# Side-chain edits at a nanobody interface with HPr

The site on the phosphocarrier protein HPr poses a mixed chemical problem. A binder must cover exposed isoleucine, methionine and valine side chains while accommodating the hydroxyl groups and the polar strand backbone beside them. All structures and binding changes described here come from computational prediction, not from measurement.

Target sequence: MLRAALLTIQTAQNIVIVQEVVVKNQAGLHTRPAAAVVKLASRFKSDFFIEMQGVVINAKSIIGVMSLAAPKGTKLTLKLDGEDADEAARQLVEFFEQGFGEQ

Starting nanobody: EVQLVESGGGLVQPGGSLRLSCAASGFTGSVILDGWFRQAPGQEREFVAAIKASDGSTDYSDSAEGRFTISRDNAKNTVYLQMNSLKPEDTGVYFCARLELRRGGRGHEVWGQGTQVTVSS

The predicted pose of the binder on its target:
Amino acid sequence: MLRAALLTIQTAQNIVIVQEVVVKNQAGLHTRPAAAVVKLASRFKSDFFIEMQGVVINAKSIIGVMSLAAPKGTKLTLKLDGEDADEAARQLVEFFEQGFGEQ
Amino acid sequence: EVQLVESGGGLVQPGGSLRLSCAASGFTGSVILDGWFRQAPGQEREFVAAIKASDGSTDYSDSAEGRFTISRDNAKNTVYLQMNSLKPEDTGVYFCARLELRRGGRGHEVWGQGTQVTVSS
């Protein structure tokens, strides 16, 4: 299948989601989509981390997400942990899959 | 232990200039990115400018583009923000921030405490 397997681990009523996405838009994860990712993620209580090429950053932090500077085609691993992690993952994955609303 | 300290803020008239400095100390990791952010009263903190440690490339918010310049002095471990053509809407507390790569591949962010910039006629 095209996506990494969804791993759900329930600990003390928290849900852990690990999901792989690919950057789809032509300009990549530049400043404007980075800010939008942080804003969307901040609507949820879950912790949100992104791993790229062995580096893990806090994806609720604008400087963290901006540091990725991921071009089109880059694979990223999203990690969400919290009571609303499944809904957070659904919305964040969809946002990546739509190329952040950019071509 | 890791500290970023901003300075250079103040009161300036519209059209004026200020140069902010961000002195870094106590760092144990490799710098990935330095940036400037600002927050006006009642507003969320917003991005202003960033500079990558690896190649010196920069990025700016729409409001900063053409007026502000971010730069680094590696010898002094200091990041600057030159602000020209200041407007009242630039008023706010300016924070510097750094992302560094720590052991285990973990990005670690550090924020300064901020310096006040007031642009008022």
């Amino acid at each position: 299948m095209l996506r990494a397997a969804l791993l759900t681990i329930q600990t003390a009523q928290n849900i852990v989601i690990v999901q792989e996405v690919v950057v789809k838009n032509q300009a990549g994860l530049h400043t404007r989509p980075a800010a939008a990712v942080v804003k969307l993620a901040s609507r949820f209580k879950s912790d949100f981390f992104i791993e790229m090429q062995g580096v893990v950053i806090n994806a609720k932090s604008i400087i963290g997400v901006m540091s990725l500077a991921a071009p089109k085609g880059t694979k990223l691993t999203l990690k969400l942990d919290g009571e609303d992690a499944d809904e957070a993952a659904r919305q964040l994955v969809e946002f990546f899959e739509q190329g952040f609303g950019e071509q | 232990e890791v500290q970023l300290v901003e300075s250079g803020g103040g009161l300036v008239q519209p059209g004026g200039s200020l140069r902010l400095s961000c002195a870094a100390s106590g760092f144990t990791g490799s710098v990935i990115l330095d940036g400037w952010f600002r927050q006006a009263p009642g507003q969320e903190r917003e991005f202003v400018a960033a500079i990558k440690a690896s190649d010196g490339s920069t990025d700016y918010s729409d409001s900063a583009e053409g007026r502000f310049t971010i730069s680094r002095d590696n010898a002094k471990n200091t990041v600057y923000l030159q602000m020209n053509s200041l407007k009242p809407e630039d008023t706010g507390v300016y924070f510097c921030a750094r992302l560094e790569l720590r052991r285990g591949g973990r990005g670690h962010e550090v924020w300064g405490q901020g310096t006040q910039v007031t642009v008022s006629s």

Numbering is sequential along each chain and follows no antibody scheme. Initially, binder Leu33, Phe37 and Leu99 cover the target's helical stretch from Ile62 to Ser67, CDR2 reaches target Thr31, and the CDR3 backbone pairs with target Val56. Each round edits the reference, meaning the best design so far, and is judged against it.

Round 1. The CDR3 edit p.Glu109Tyr gives a large predicted loss. Binder Glu109 hydrogen-bonds to target Ser61 and lies against Ile63, whereas the tyrosine variant cannot be placed reliably on HPr. The bulky ring is probably a poor substitute for the carboxylate.

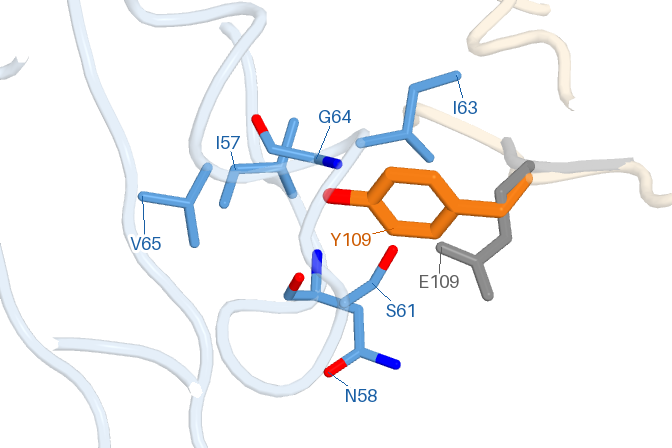
The edit p.Glu109Tyr is overlaid on the reference pose near target Ser61, Ile63 and Gly64, with the old side chain gray, the new one orange and target residues blue. Only one of the repeated predictions is pictured each time, with dashes for its possible hydrogen bonds; the description keeps to bonds found in a majority of the models.

Round 2. With p.Leu33Glu in CDR1, predicted binding is sharply reduced. The leucine contacts target Ile63, Met66 and Ser67, and the variant has no dependable binding arrangement. Burying a charge on this largely nonpolar patch is the likely cost.

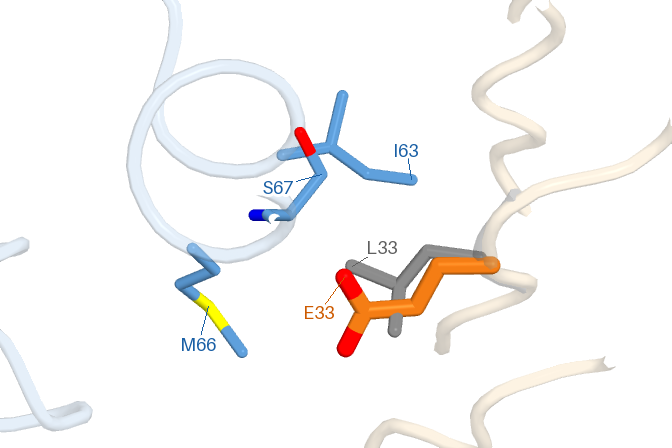
The edit p.Leu33Glu is superimposed on the reference pose beside target Ile63, Met66 and Ser67.

Round 3. The CDR1 edit p.Gly35Met is expected to hurt badly. The glycine only grazes target Ile63, and with methionine the docking becomes uncertain. There may be too little room here for a long side chain.

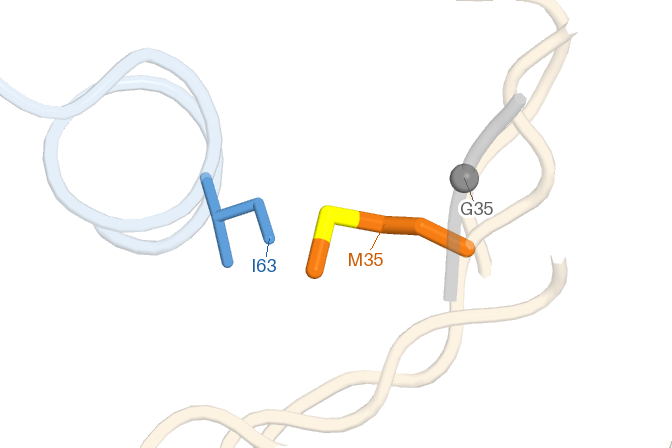
The edit p.Gly35Met is shown with target Ile63.

Round 4. The CDR3 edit p.Leu101Ile yields a predicted gain and enters the reference. Either side chain rests on target Val55, but binder Leu99 now also reaches target Ser67. Isoleucine branches closer to the backbone and favors extended conformations, which may help settle the loop against the target strand.

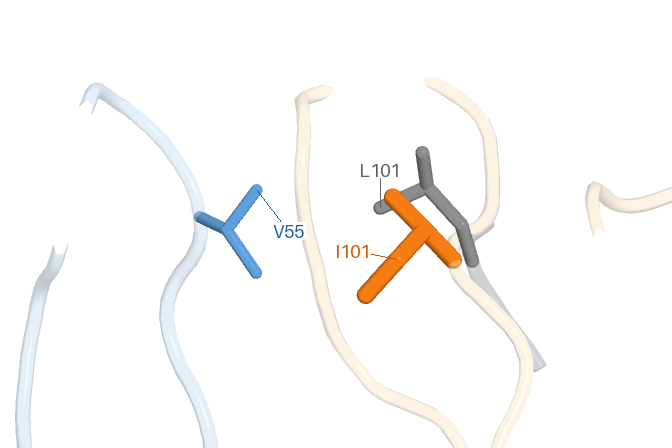
The edit p.Leu101Ile is shown with target Val55.

Round 5. The modelled interface deteriorates severely with p.Ile101Met. Isoleucine lies against target Val55, while the methionine variant finds no well-defined placement. Hydrophobicity alone seems insufficient, since the branched leucine and isoleucine both fare much better than this flexible chain.

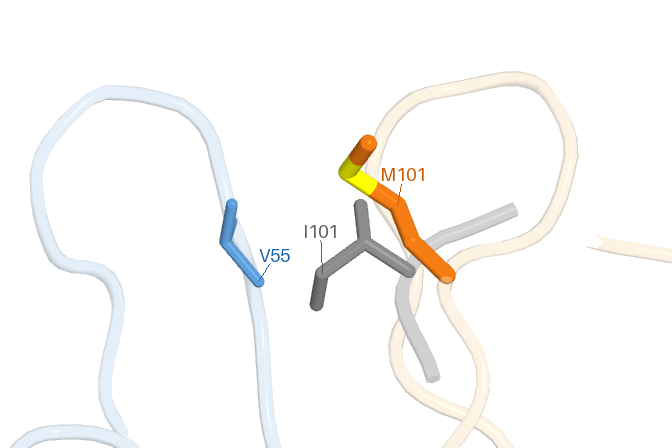
The edit p.Ile101Met appears beside target Val55.

Round 6. With p.Ala50Ile in CDR2, predicted binding is greatly improved, and the edit joins Ile101 in the reference. Alanine merely brushes target Met66, whereas isoleucine sits against target Thr31, and binder Asp59 adds close contact with that threonine. The larger side chain plausibly fills spare space around Thr31.

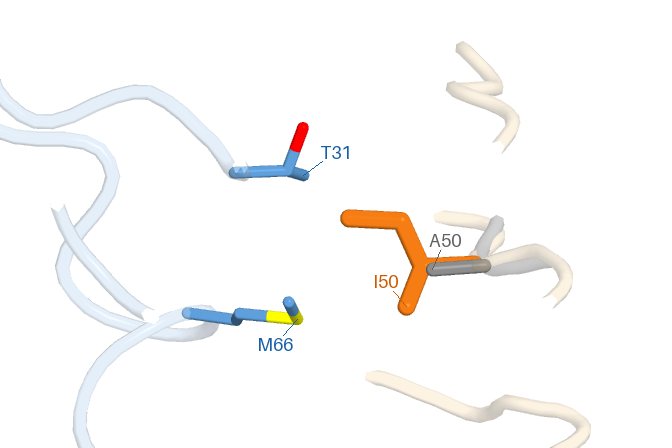
The edit p.Ala50Ile is shown with target Thr31 and Met66.

Round 7. A large predicted loss follows p.Ala97Tyr at the base of CDR3. Alanine makes only marginal contact with target Ile63, and the variant's position on HPr is unresolved. As at binder position 35, a large residue may crowd the target helix.

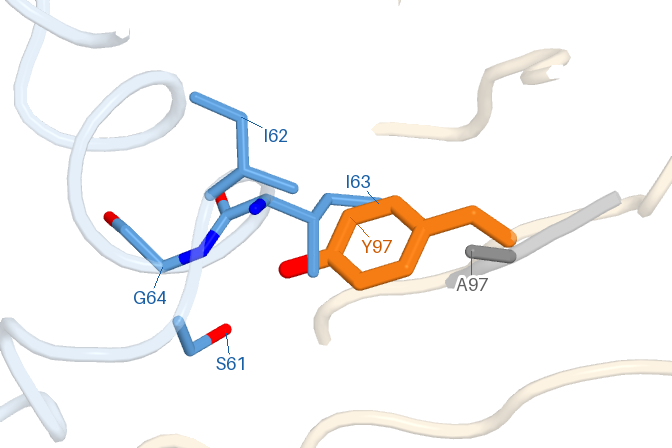
The edit p.Ala97Tyr is overlaid on the reference pose near target Ser61, Ile62, Ile63 and Gly64.

Round 8. The CDR3 edit p.Gly107Met strongly reduces predicted binding. Glycine's backbone hydrogen bond to target Val56 gives way to methionine contact with target Ile57. Binder Leu33 also loses target Met66, and binder Leu99 loses target Gly64 and Ser67. Adding a side chain appears to disturb the backbone pairing and shift the wider interface.

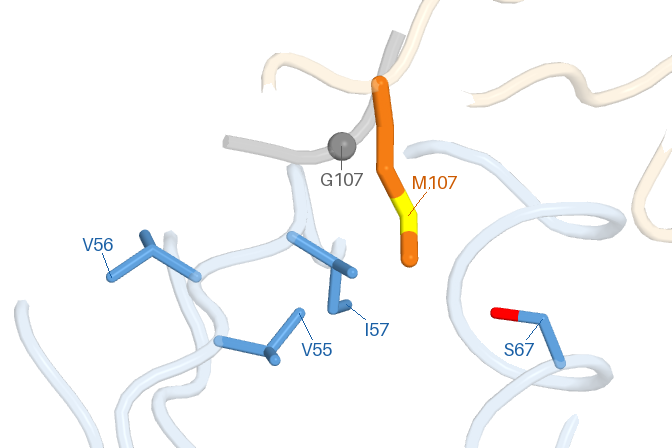
The edit p.Gly107Met is shown with target Val55, Val56, Ile57 and Ser67.

Round 9. The CDR2 edit p.Ile50Phe is expected to hurt substantially. The ring contacts target Met66 instead of Thr31, and binder Phe37 also gains Met66. However, the reference's salt bridge from binder Asp62 to target Arg32 disappears, as does the contact of binder Leu99 with target Gly64. The series suggests a size optimum, with alanine too small and phenylalanine too bulky.

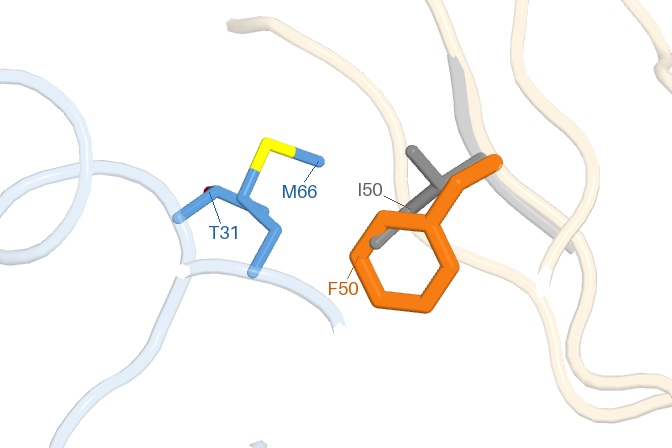
The edit p.Ile50Phe appears beside target Thr31 and Met66.

Round 10. Predicted binding is essentially unchanged by p.Leu33Met in CDR1, and the reference keeps leucine. Methionine covers the same target residues, Ile63, Met66 and Ser67, consistent with a patch that accepts more than one nonpolar shape.

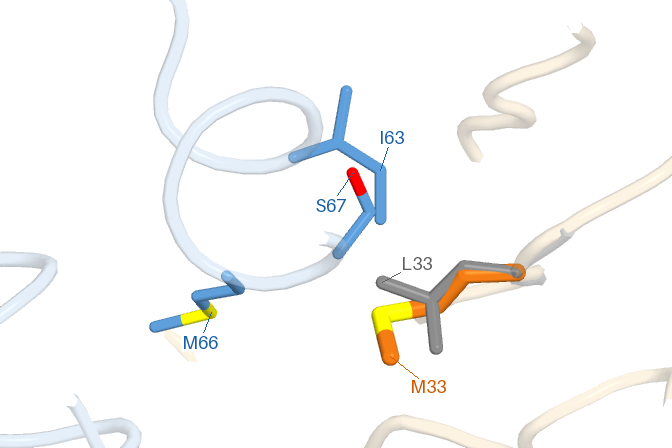
The edit p.Leu33Met is shown with target Ile63, Met66 and Ser67.

Round 11. The CDR3 edit p.Ile101Arg brings a large predicted loss. Arginine still touches target Val55, and binder Ile50 gains target Met66, but binder Leu33 loses Met66 and binder Leu99 parts from target Gly64 and Ser67. Like methionine, this long, flexible residue may support the loop less well than a compact one.

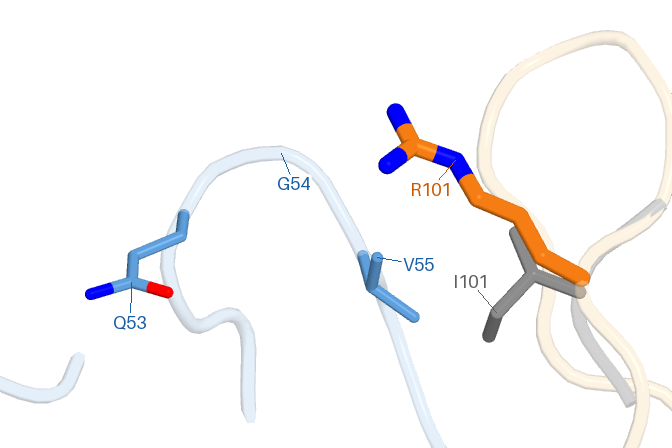
The edit p.Ile101Arg is shown with target Gln53, Gly54 and Val55.

Round 12. With p.Leu99Arg in CDR3, the modelled interface deteriorates markedly. Arginine retains leucine's contacts with target Ile63 and Gly64 and replaces packing against Ser67 with a hydrogen bond. Meanwhile, binder Gly105 and Gly107 lose their backbone bonds to target Val56, and binder Leu33 loses target Met66. The new bond apparently cannot compensate for the disrupted strand pairing.

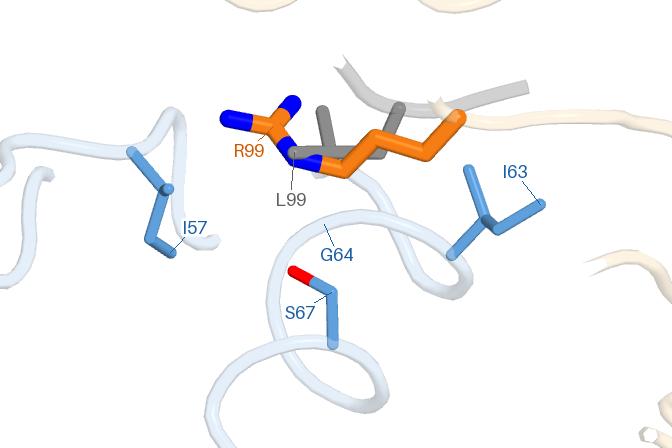
The edit p.Leu99Arg is shown with target Ile57, Ile63, Gly64 and Ser67.

Round 13. The CDR1 edit p.Leu33Val leaves predicted binding about the same and is not carried forward. The shorter valine keeps target Ile63 and Ser67 but no longer reaches Met66, which binder Ile50 now contacts. That exchange may offset the lost reach.

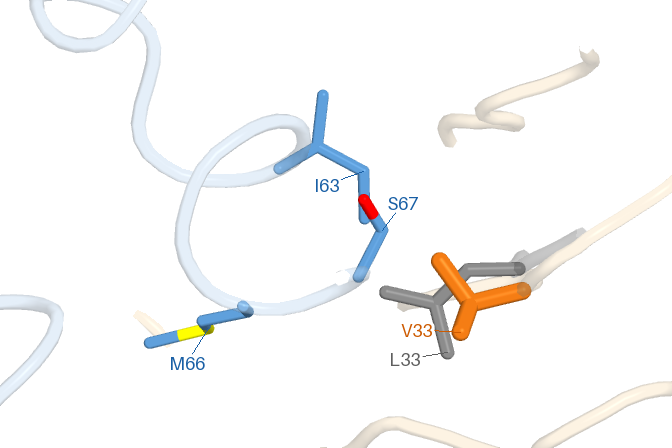
The edit p.Leu33Val appears beside target Ile63, Met66 and Ser67.

Round 14. The CDR3 edit p.Arg106Leu is expected neither to help nor to hurt appreciably, so arginine stays. Both residues only skim target Val56. Side-chain identity seems to matter little here, although the flanking binder glycines bond to the target backbone.

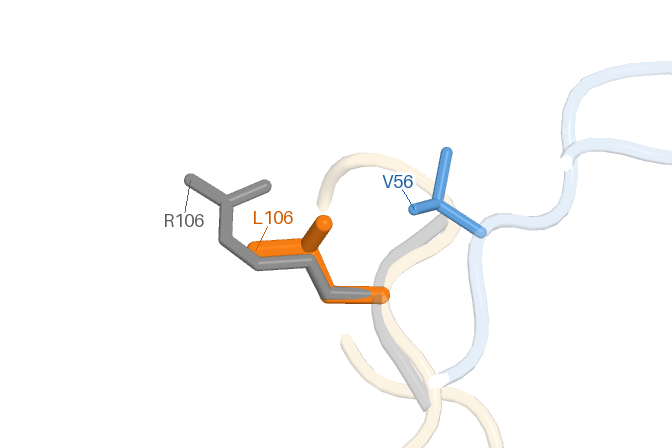
The edit p.Arg106Leu is shown with target Val56.

Round 15. Repeated on the current reference, p.Leu33Glu makes the nanobody far less likely to bind, by the model. Glutamate keeps target Ser67 but gives up leucine's contacts with Ile63 and Met66. Binder Ile50 moves from target Thr31 to Met66, and binder Leu99 loses target Ser67. Since methionine and valine are tolerated, charge is a likelier cause than size.

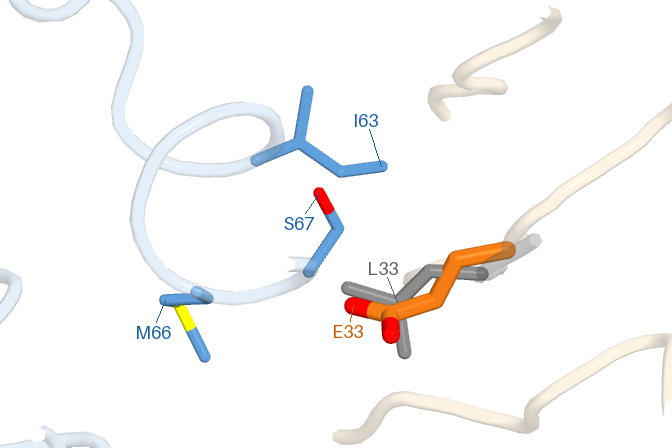
The edit p.Leu33Glu is shown with target Ile63, Met66 and Ser67.

Round 16. Predicted binding falls steeply with p.Asp59Tyr in CDR2. Aspartate hydrogen-bonds to target Thr31 and fits closely against it, while the variant yields no trustworthy complex. Tyrosine's hydroxyl probably lies too far from the backbone to reproduce that bond.

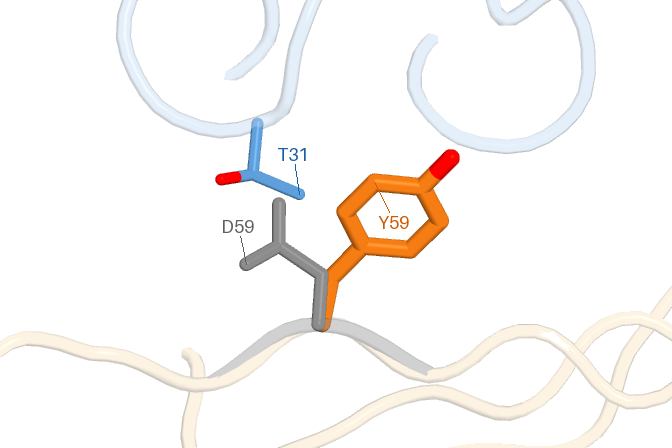
The edit p.Asp59Tyr is overlaid on the reference pose beside target Thr31.

Round 17. The CDR3 edit p.Glu109Ala produces a large predicted loss. Alanine lacks the atoms with which glutamate bonds to target Ser61 and leans on Ile63, and the variant's orientation is uncertain. Because small and large replacements both fare poorly, the loss of glutamate's interactions is a better explanation than crowding alone.

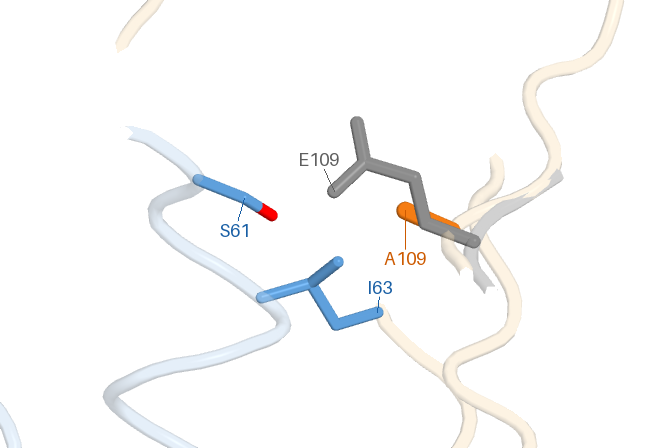
The edit p.Glu109Ala is superimposed on the reference pose near target Ser61 and Ile63.

Round 18. The CDR2 edit p.Asp59His is expected to hurt greatly. It removes the carboxylate that bonds to target Thr31, and no reliable placement emerges. Histidine and tyrosine can both form hydrogen bonds, so aspartate's short reach, its charge or both seem to matter.

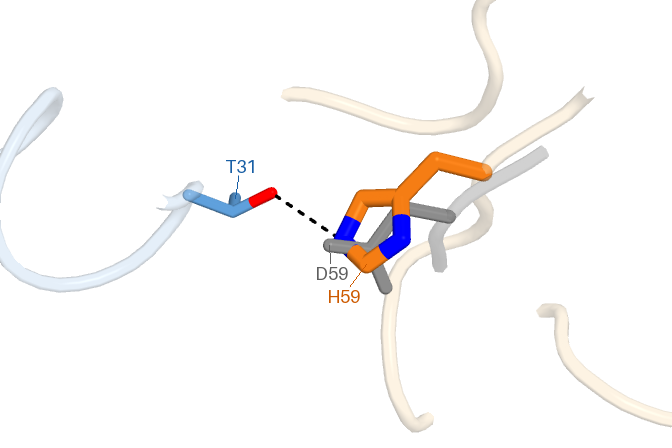
The edit p.Asp59His is shown with target Thr31.

The best design overall carries p.Ala50Ile/p.Leu101Ile. Its predicted binding is much improved over the start, and its interface is modelled with confidence.

Final nanobody: EVQLVESGGGLVQPGGSLRLSCAASGFTGSVILDGWFRQAPGQEREFVAIIKASDGSTDYSDSAEGRFTISRDNAKNTVYLQMNSLKPEDTGVYFCARLEIRRGGRGHEVWGQGTQVTVSS

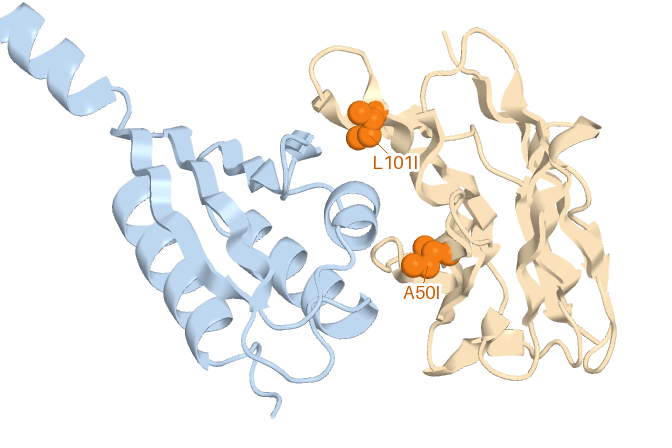
The final complex shows HPr in pale blue and the nanobody in pale orange, with the p.Ala50Ile/p.Leu101Ile side chains as orange spheres.

For this target, the predictions favor a nonpolar cover over the helical stretch from Ile62 to Ser67. Binder Leu33 and Leu99 supply it along with the framework residues Phe37, Phe47 and Trp111, which no round varies. Position 33 also accepts methionine or valine. On either side, isoleucine is the best residue tried at binder position 50, against target Thr31, and at position 101, against target Val55.

The favored polar contacts join binder Asp59 to target Thr31, binder Glu109 to target Ser61, and the backbone of binder Gly105 and Gly107 to target Val56. Binder Asp62 adds a salt bridge to target Arg32, although its contribution is not tested separately. On the binder, the predictions argue against glutamate at 33, arginine at 99, long flexible chains at 101, phenylalanine at 50, bulk at 35, 97 or 107, and replacement of the carboxylates at 59 and 109.